Q: What is the target?

A: It is an archaeal protein containing a flavodoxin-like domain. Structures and binding outcomes here all come from computation, with nothing measured in a laboratory.

Q: The target's sequence is: MSTIIVYASSGGNTKAVAEYIASKTGGEAVSVSDAGSKDLSSYDTVVIGGRVWAGSIPKELVSYVQKNKDVISQKKSAFYVCCMYNDDKGQNQCDKLASEVGISNHAFFNKGKKLVKENTKPIDDFIATF

The starting design, a 93-residue minibinder, is: QSIESIIIDDLAEISPKLAKAFKNVTKNGSPELTMENITRRIREAHKKGKVYLALGAALLKMLKEAGITDDDEIDLAYIVLEIATAKIKALLN

Co-folded model of the target and the binder:
């Protein structure tokens, strides 16, 4: 089973979650800025991860998903965001962003680096869905 | 109270590090990030109901120009975005 995680983050929470998912699935985590060299058709599962700012994820990530939407729609796919919220506001925001990118299987995480270090269960639960 | 003082005071309350970075960037950084240009754009955005987006853009550019990549600090800036937007809207309405 092959998994690619394409993430957009300079800050590290989104990257840390992506790298953890890669380690647990035997997959590959790649920054969206480097993802152009990857052939998505060679992966069984595509995970998209972004950091939320002012209600949005980075435009580069949105553009990447739209450019590859046909291939992604044919794969098992999942979407996550890293955000400041840990409550129903975070859930509502993630629901909306997932709908906008067209990937229904989604989760959100607060403090992803800390979760990877100290409490992986929320990420493990997300991994179990794909 | 001015737009500038709202932003700086809320940054200082939430993170002295962010307040220092914001002051440095608005003084020594890109011309578009002067306090004059930030406040002008927020006032223009207010006419369109978009203070949140304008302040968000300014804070995001500040974080990038200051080289702030620590997600804990970015989350604190996001708290300031939420709080300061409400105060700026009240000031301008």
């Amino acid at each position: 089973m092959s998994t690619i995680i394409v993430y957009a983050s300079s800050g590290g929470n989104t990257k840390a979650v992506a790298e953890y998912i890669a380690s647990k699935t035997g997959g590959e985590a790649v920054s969206v800025s480097d993802a152009g060299s990857k052939d998505l058709s060679s992966y069984d599962t595509v995970v998209i991860g972004g950091r939320v700012w002012a209600g949005s994820i980075p435009k580069e990530l949105v553009s990447y998903v739209q450019k590859n939407k046909d291939v992604i729609s044919q794969k098992k796919s999942a979407f996550y965001v890293c955000c400041m919220y840990n409550d129903d506001k975070g859930q509502n925001q993630c629901d909306k962003l997932a709908s906008e990118v067209g990937i229904s299987n989604h989760a959100f995480f607060n403090k992803g680096k800390k979760l990877v270090k100290e409490n992986t269960k929320p990420i493990d639960d997300f991994i179990a869905t794909f | 109270q001015s737009i500038e003082s709202i932003i700086i005071d809320d940054l200082a309350e939430i993170s002295p590090k962010l307040a220092k970075a914001f002051k440095n960037v608005t003084k020594n950084g890109s011309p578009e990030l002067t306090m004059e240009n930030i406040t002008r754009r927020i006032r223009e955005a207010h006419k369109k109901g978009k203070v949140y987006l304008a302040l968000g853009a300014a804070l995001l550019k500040m974080l990038k120009e200051a080289g702030i990549t620590d997600d804990d600090e970015i989350d604190l800036a996001y708290i300031v975005l939420e709080i300061a937007t409400a105060k700026i809207k009240a000031l301008l309405n």

Where on the target is the site?

A: It consists mostly of the target's loops: S10 to G12, V52 to G55, M84, Y85 and N110, along with N13 in a helix and R51 in a strand. The binder approaches with helices 4 and 5, surrounding the target's W53 with largely hydrophobic side chains.

Q: Following D71Q in the binder's helix 5, how does predicted binding compare with the starting design?

A: It is far worse. The binder's D71 lies against the target's G11 and N13, hydrogen-bonding to both the backbone and side chain of N13. With glutamine, no reliable complex emerges. A short, charged side chain probably suits this spot better than a longer, neutral one. The starting design remains the best design so far.

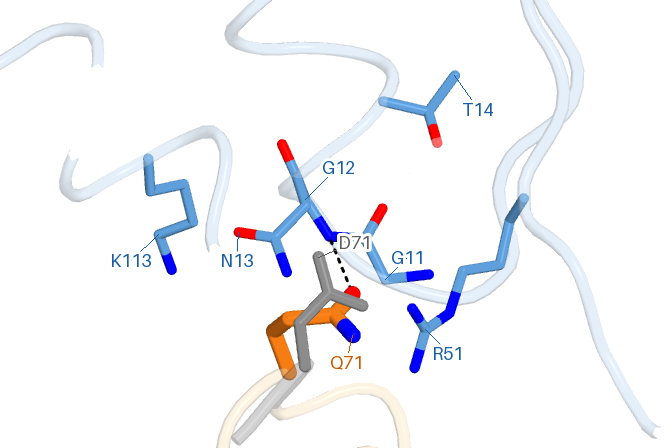
D71Q is shown near the target's G11, N13 and R51, with the old side chain gray, the new one orange and target residues blue. These views use one predicted model apiece and draw its polar contacts as dashes; some don't hold up in repeat predictions, and the text doesn't count them.

Q: Compare the L53I, Y78F, E82M mutant with the best design so far: which is predicted to bind more tightly?

A: The best design so far, by a wide margin. The binder's L53, in helix 4, only grazes the target. In helix 5, Y78 hydrogen-bonds to the target's A54 and G55 backbone, while E82 engages the target's Y85 and K89. Phenylalanine and methionine give up those polar groups, which may be why the mutant has no dependable placement, though the effects cannot be separated.

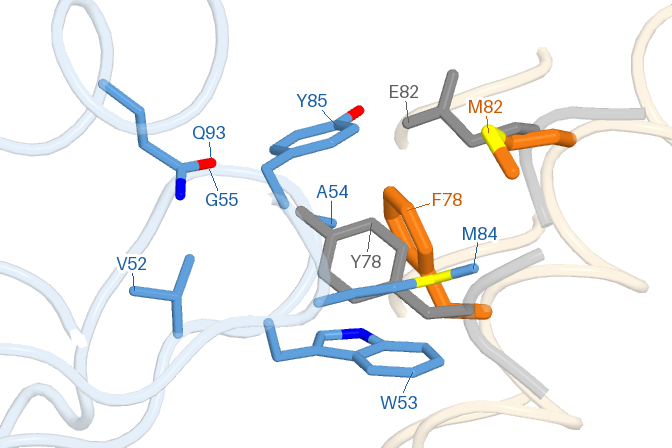
Y78F and E82M are shown with the target's A54, G55, M84 and Y85.

Q: How would binding shift if the binder took on L59E, D71N and E82D?

A: It would likely weaken sharply, and the binding geometry becomes uncertain. L59E puts a charge where helix 4 touches the target's W53, D71N removes one beside the target's N13, and E82D shortens the reach toward the target's K89. Any of these could contribute.

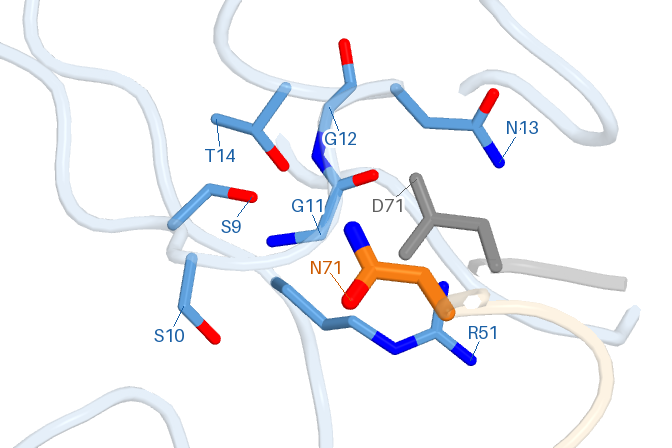
D71N is overlaid on the earlier design's pose, beside the target's G11, N13 and R51.

Q: True or false: L60M, L63A and L81E together weaken predicted binding.

A: True, and greatly. All three binder leucines, L60 and L63 in helix 4 and L81 in helix 5, rest against the target's W53. The mutant finds no convincing fit. Shrinking one and charging another plausibly spoils the hydrophobic surroundings of that ring.

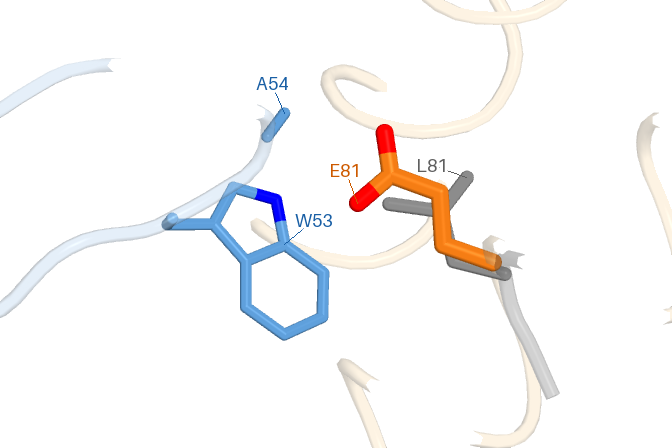
L81E is overlaid on the earlier design's pose, beside the target's W53 and A54.

Q: What is the expected outcome of Y52M, D75Y and Y78R?

A: Binding is likely to be severely impaired, with no trustworthy arrangement of the chains. The binder's Y52, in helix 4, originally touches the target's A54, and D75, in helix 5, forms a salt bridge with the target's R51. Removing that acid while placing arginine at binder position 78 may make the surface inhospitable to R51.

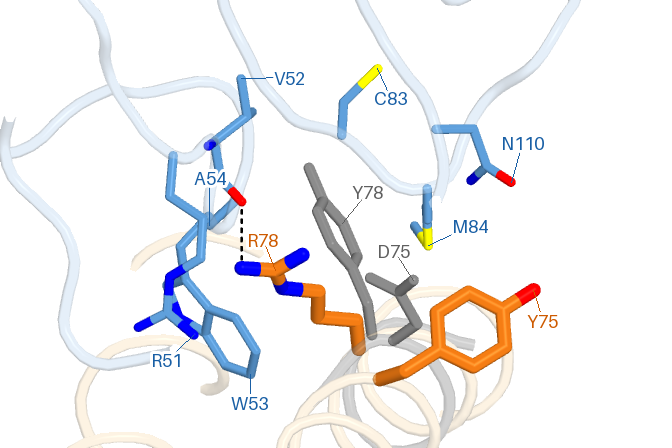
Y78R and D75Y are shown with the target's R51, W53 and M84.

Q: In which direction does Y78E shift predicted affinity?

A: Upward. The binder's tyrosine lay across the target's V52, W53, A54 and M84. Glutamate gives up the V52 contact and the hydrogen bond to G55, but keeps the bond to the A54 backbone, still touches W53 and M84, and adds a salt bridge with the target's R51. That charge pairing probably outweighs the lost ring. Y78E is carried forward into the best design so far.

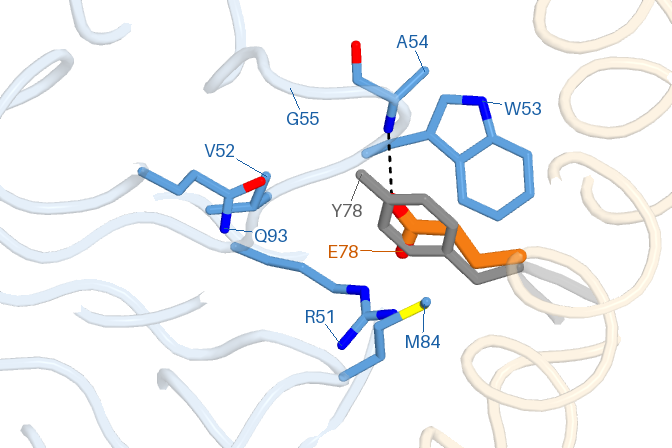
Y78E is shown with the target's R51, W53, A54 and M84.

Q: Following D75N, how does the binder compare with the best design so far?

A: It is predicted to bind comparably. The salt bridge to the target's R51 becomes a hydrogen bond, and contact with the target's M84 persists. A neutral polar group seems sufficient here, perhaps because the binder's E78 also supplies charge. D75 stays.

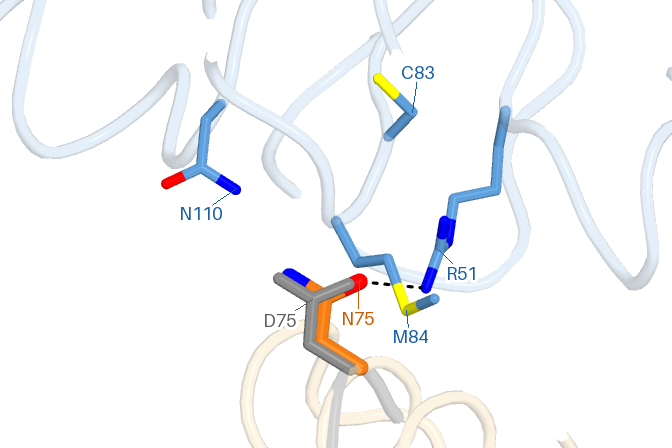
D75N is shown with the target's R51 and M84.

Q: Which is expected to bind more tightly, the L60Y mutant or the best design so far?

A: The L60Y mutant. Both leucine and tyrosine at this helix 4 position lean against the target's W53, so the partner is unchanged. A broad aromatic ring may cover the tryptophan more fully. L60Y joins Y78E in the best design so far.

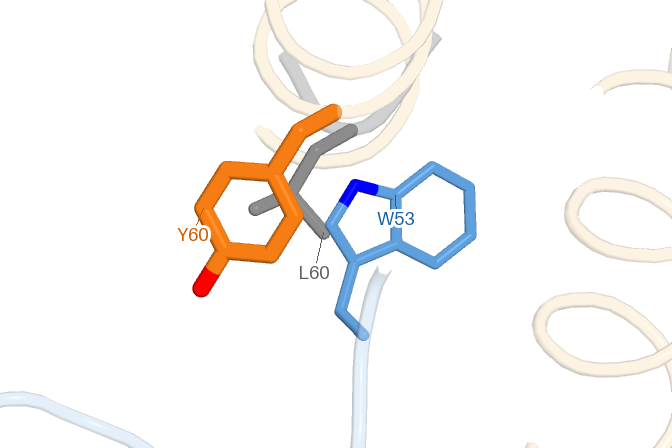
L60Y is shown beside the target's W53.

Q: What would happen to binding if the binder took on T69Y?

A: It would probably weaken a great deal. The binder's T69, in the loop before helix 5, just brushes the target's S10 and G11. Tyrosine gains contact with S10, and its backbone hydrogen-bonds to that of G11. These additions do not explain the decline, and T69 stays.

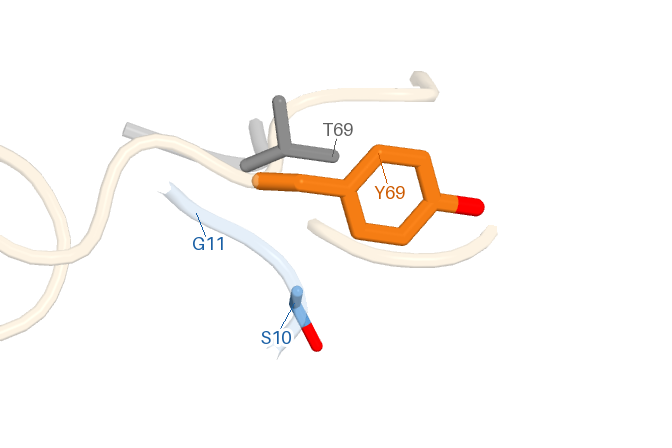
T69Y is shown with the target's S10 and G11.

Q: True or false: Y52M, L63M and I74V give a weaker binder in the predictions.

A: True, it becomes weaker. Each position keeps its partners on the target: M52 meets A54, M63 meets W53, and V74, in helix 5, meets R51 and W53. However, the binder's D71 loses a salt bridge it makes with the target's R51 in the best design so far. Altered packing may disturb that pairing indirectly.

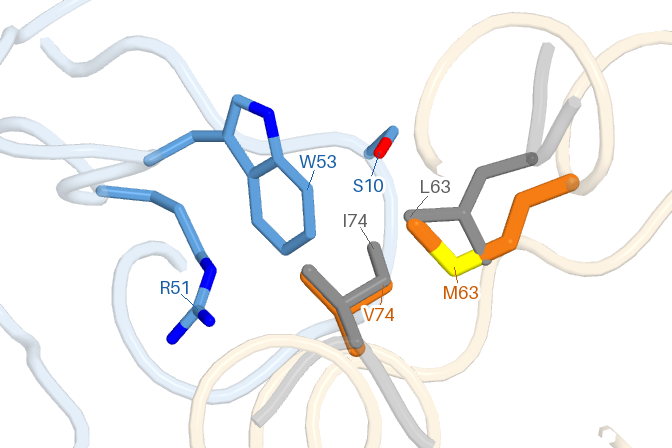
I74V and L63M are shown with the target's R51 and W53.

Q: What binding outcome is expected from G56I, A77W and L81M?

A: It is likely much worse than the best design so far, with no settled docking position. The binder's G56, in helix 4, hydrogen-bonds through its backbone to the target's W53, and A77 and L81 in helix 5 touch the same residue. Large replacements for glycine and alanine could crowd out the tryptophan.

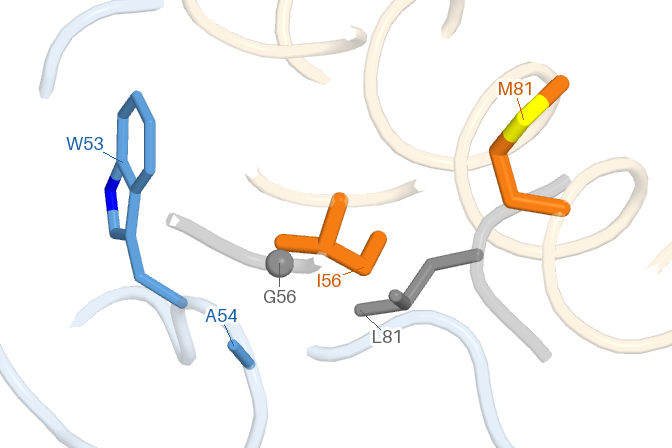
L81M and G56I are shown with the target's W53 and A54.

Q: Which way do G56L, Y60F and D72W move predicted affinity?

A: Steeply downward, leaving the complex poorly defined. Leucine adds bulk where the binder's backbone meets the target's W53, and phenylalanine removes a hydroxyl beside that ring. Tryptophan replaces a helix 5 aspartate that only skims the target's N13 and K111. Crowding at position 56 is again plausible, but unproven.

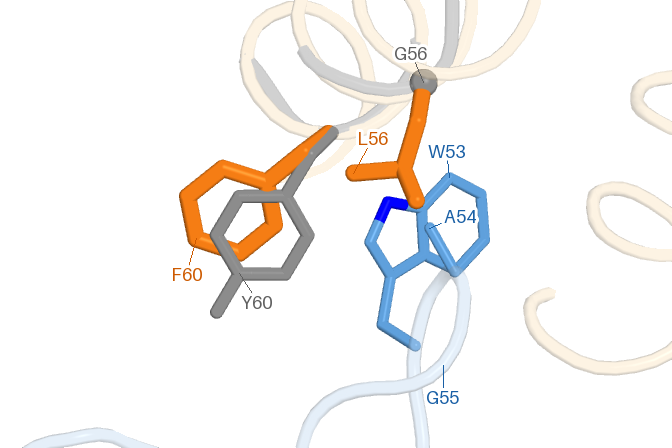
Y60F and G56L are overlaid on the earlier design's pose, near the target's W53, A54 and G55.

Q: Following D75G, E78H and E82L, how does the binder compare with the best design so far?

A: It is predicted to bind far worse, and cannot be placed with confidence. Helix 5 loses the acids D75 and E78, which pair with the target's R51, and E82, which pairs with the target's K89. Stripping them together probably removes too much electrostatic attraction.

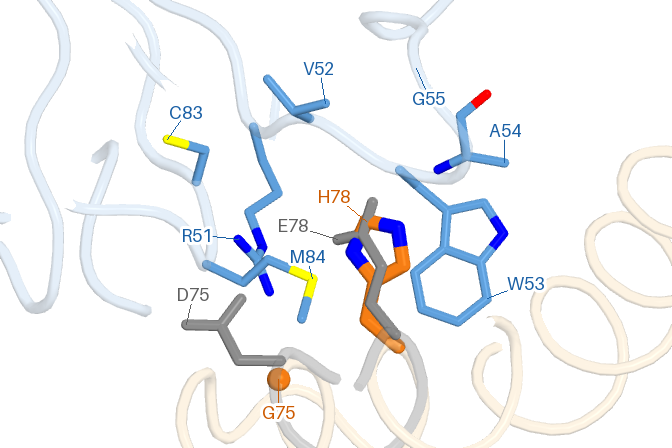
E78H and D75G are shown with the target's R51, A54 and M84.

Q: Between the Y52W mutant and the best design so far, which is modelled as the tighter binder?

A: The best design so far. Tryptophan touches the target's A54 just as tyrosine does, but the salt bridge between the binder's D71 and the target's R51 disappears. The mutant containing Y52M lost it too, so tyrosine's shape may help seat the binder.

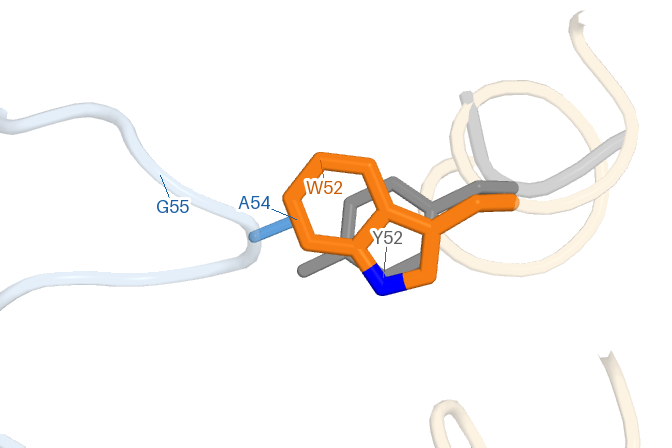
Y52W is shown with the target's A54 and G55.

Q: How would binding respond to G56A, D72E and L76K?

A: It would probably strengthen. The binder's A56 preserves the backbone hydrogen bond to the target's W53. In helix 5, E72 gives up the faint contacts of D72, and position 76 has no lasting partner before or after. The contacts offer no explanation, although alanine and glutamate generally favor helices more than glycine and aspartate do. All three mutations enter the best design so far.

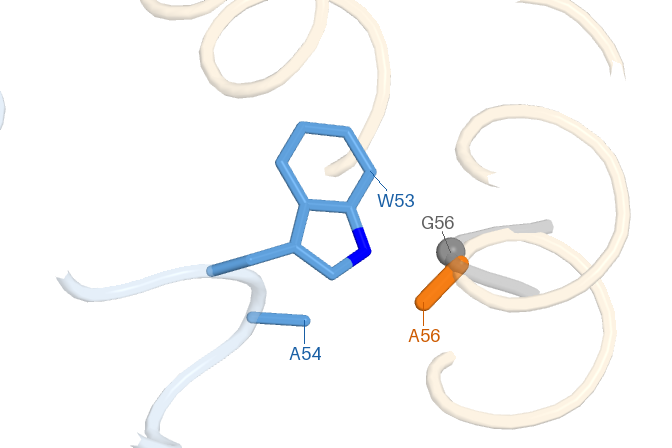
G56A is shown with the target's W53 and A54.

Q: True or false: N24T, K64H and E82N weaken the binder's hold on the target.

A: False; predicted binding hardly shifts. Binder positions 24 and 64, in helices 2 and 4, make no consistent contact with the target in either form. N82 keeps glutamate's hydrogen bond to the target's Y85 while losing the packing against it, suggesting that charge is dispensable here. These mutations are not kept.

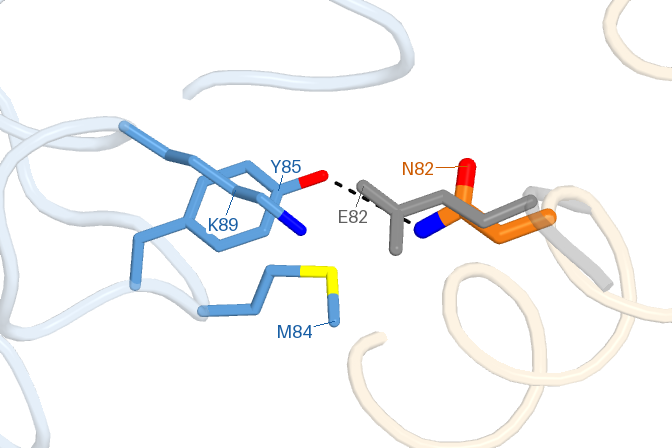
E82N is shown with the target's M84, Y85 and K89.

Q: What outcome is expected from A56Q, D71M and I74L?

A: Binding is likely to suffer badly, and no credible complex forms. The binder's D71 now hydrogen-bonds to the target's backbone from G11 to N13 and pairs with the target's R51, a network methionine's side chain cannot reproduce. Glutamine at 56 and leucine at 74 also reshape the surface around the target's W53, so the cause may be shared.

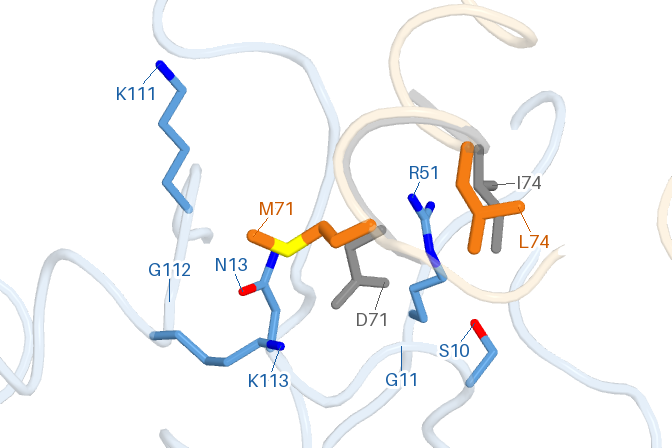
D71M and I74L are overlaid on the earlier design's pose, near the target's G11, N13 and R51.

Q: In which direction do Y52W, Y60F and L63M push predicted affinity?

A: Far downward. The binder's W52 still meets the target's A54, and F60 and M63 still meet the target's W53. Elsewhere, the binder's D71 loses a hydrogen bond to the target's N13, and its L81 and E82 stop packing against the target's A54 and Y85, respectively. Reshaping helix 4 may unsettle helix 5. Y52W was unfavorable alone and probably contributes.

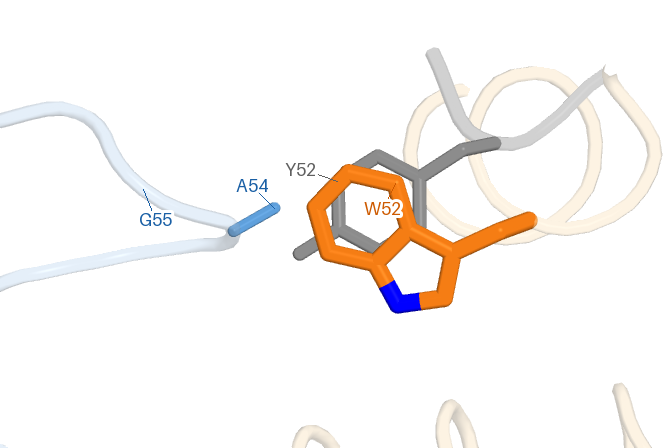
Y52W is shown next to the target's A54 and G55.

Q: Following A45G, Y60W and E82N, how does the binder compare with the best design so far?

A: It is predicted to bind better. Binder position 45, in helix 3, stays clear of the target. W60 takes over from tyrosine against the target's W53, and N82 hydrogen-bonds to the target's Y85 without glutamate's packing. The larger ring is a plausible source of the gain, since E82N appeared earlier in a mutant with unchanged predicted binding, but Y60W is never tried alone. All three are kept.

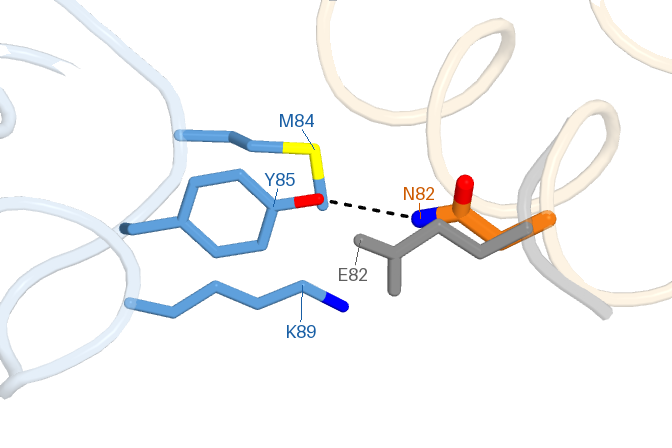
E82N is shown near the target's M84, Y85 and K89.

Q: Which design is best overall?

A: That last mutant, which is predicted to bind far better than the start. It carries A45G, G56A, L60W, D72E, L76K, Y78E and E82N.

Its sequence is: QSIESIIIDDLAEISPKLAKAFKNVTKNGSPELTMENITRRIREGHKKGKVYLALAAALWKMLKEAGITDDEEIDKAEIVLNIATAKIKALLN

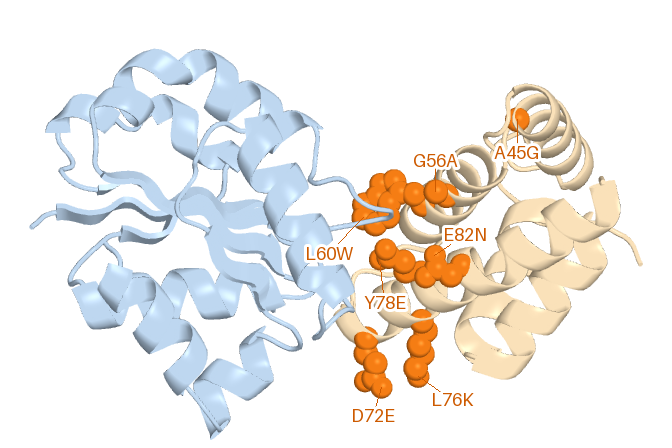
The final complex shows the target in pale blue, the binder in pale orange, and side chains that differ from the start as orange spheres.

Q: What does this target want from a binder?

A: The predictions favor a snug, hydrophobic setting for the target's W53, built from the binder's L59, L63, I74 and A77, with tyrosine or tryptophan at 60. Binder position 56 works as glycine or alanine, its backbone bonding to W53, while Y52 and L81 cover the target's A54.

They also favor acids along helix 5. The binder's D71 ties together the target's G11 to N13 and R51, and every mutant replacing it fares far worse. Position 75 accepts aspartate or asparagine facing R51. Glutamate is preferred to tyrosine at 78, where it bonds to the target's A54 backbone, although its salt bridge to R51 is absent from the final model. At 82, glutamate or asparagine can hydrogen-bond to the target's Y85.

The clearest binder mutations to avoid are D71Q, T69Y and Y52W, each unfavorable alone. On the less direct evidence of combined mutations, the predictions also discourage bulk at 56 and 77, charges in place of the leucines around the target's W53, and removing several helix 5 acids at once.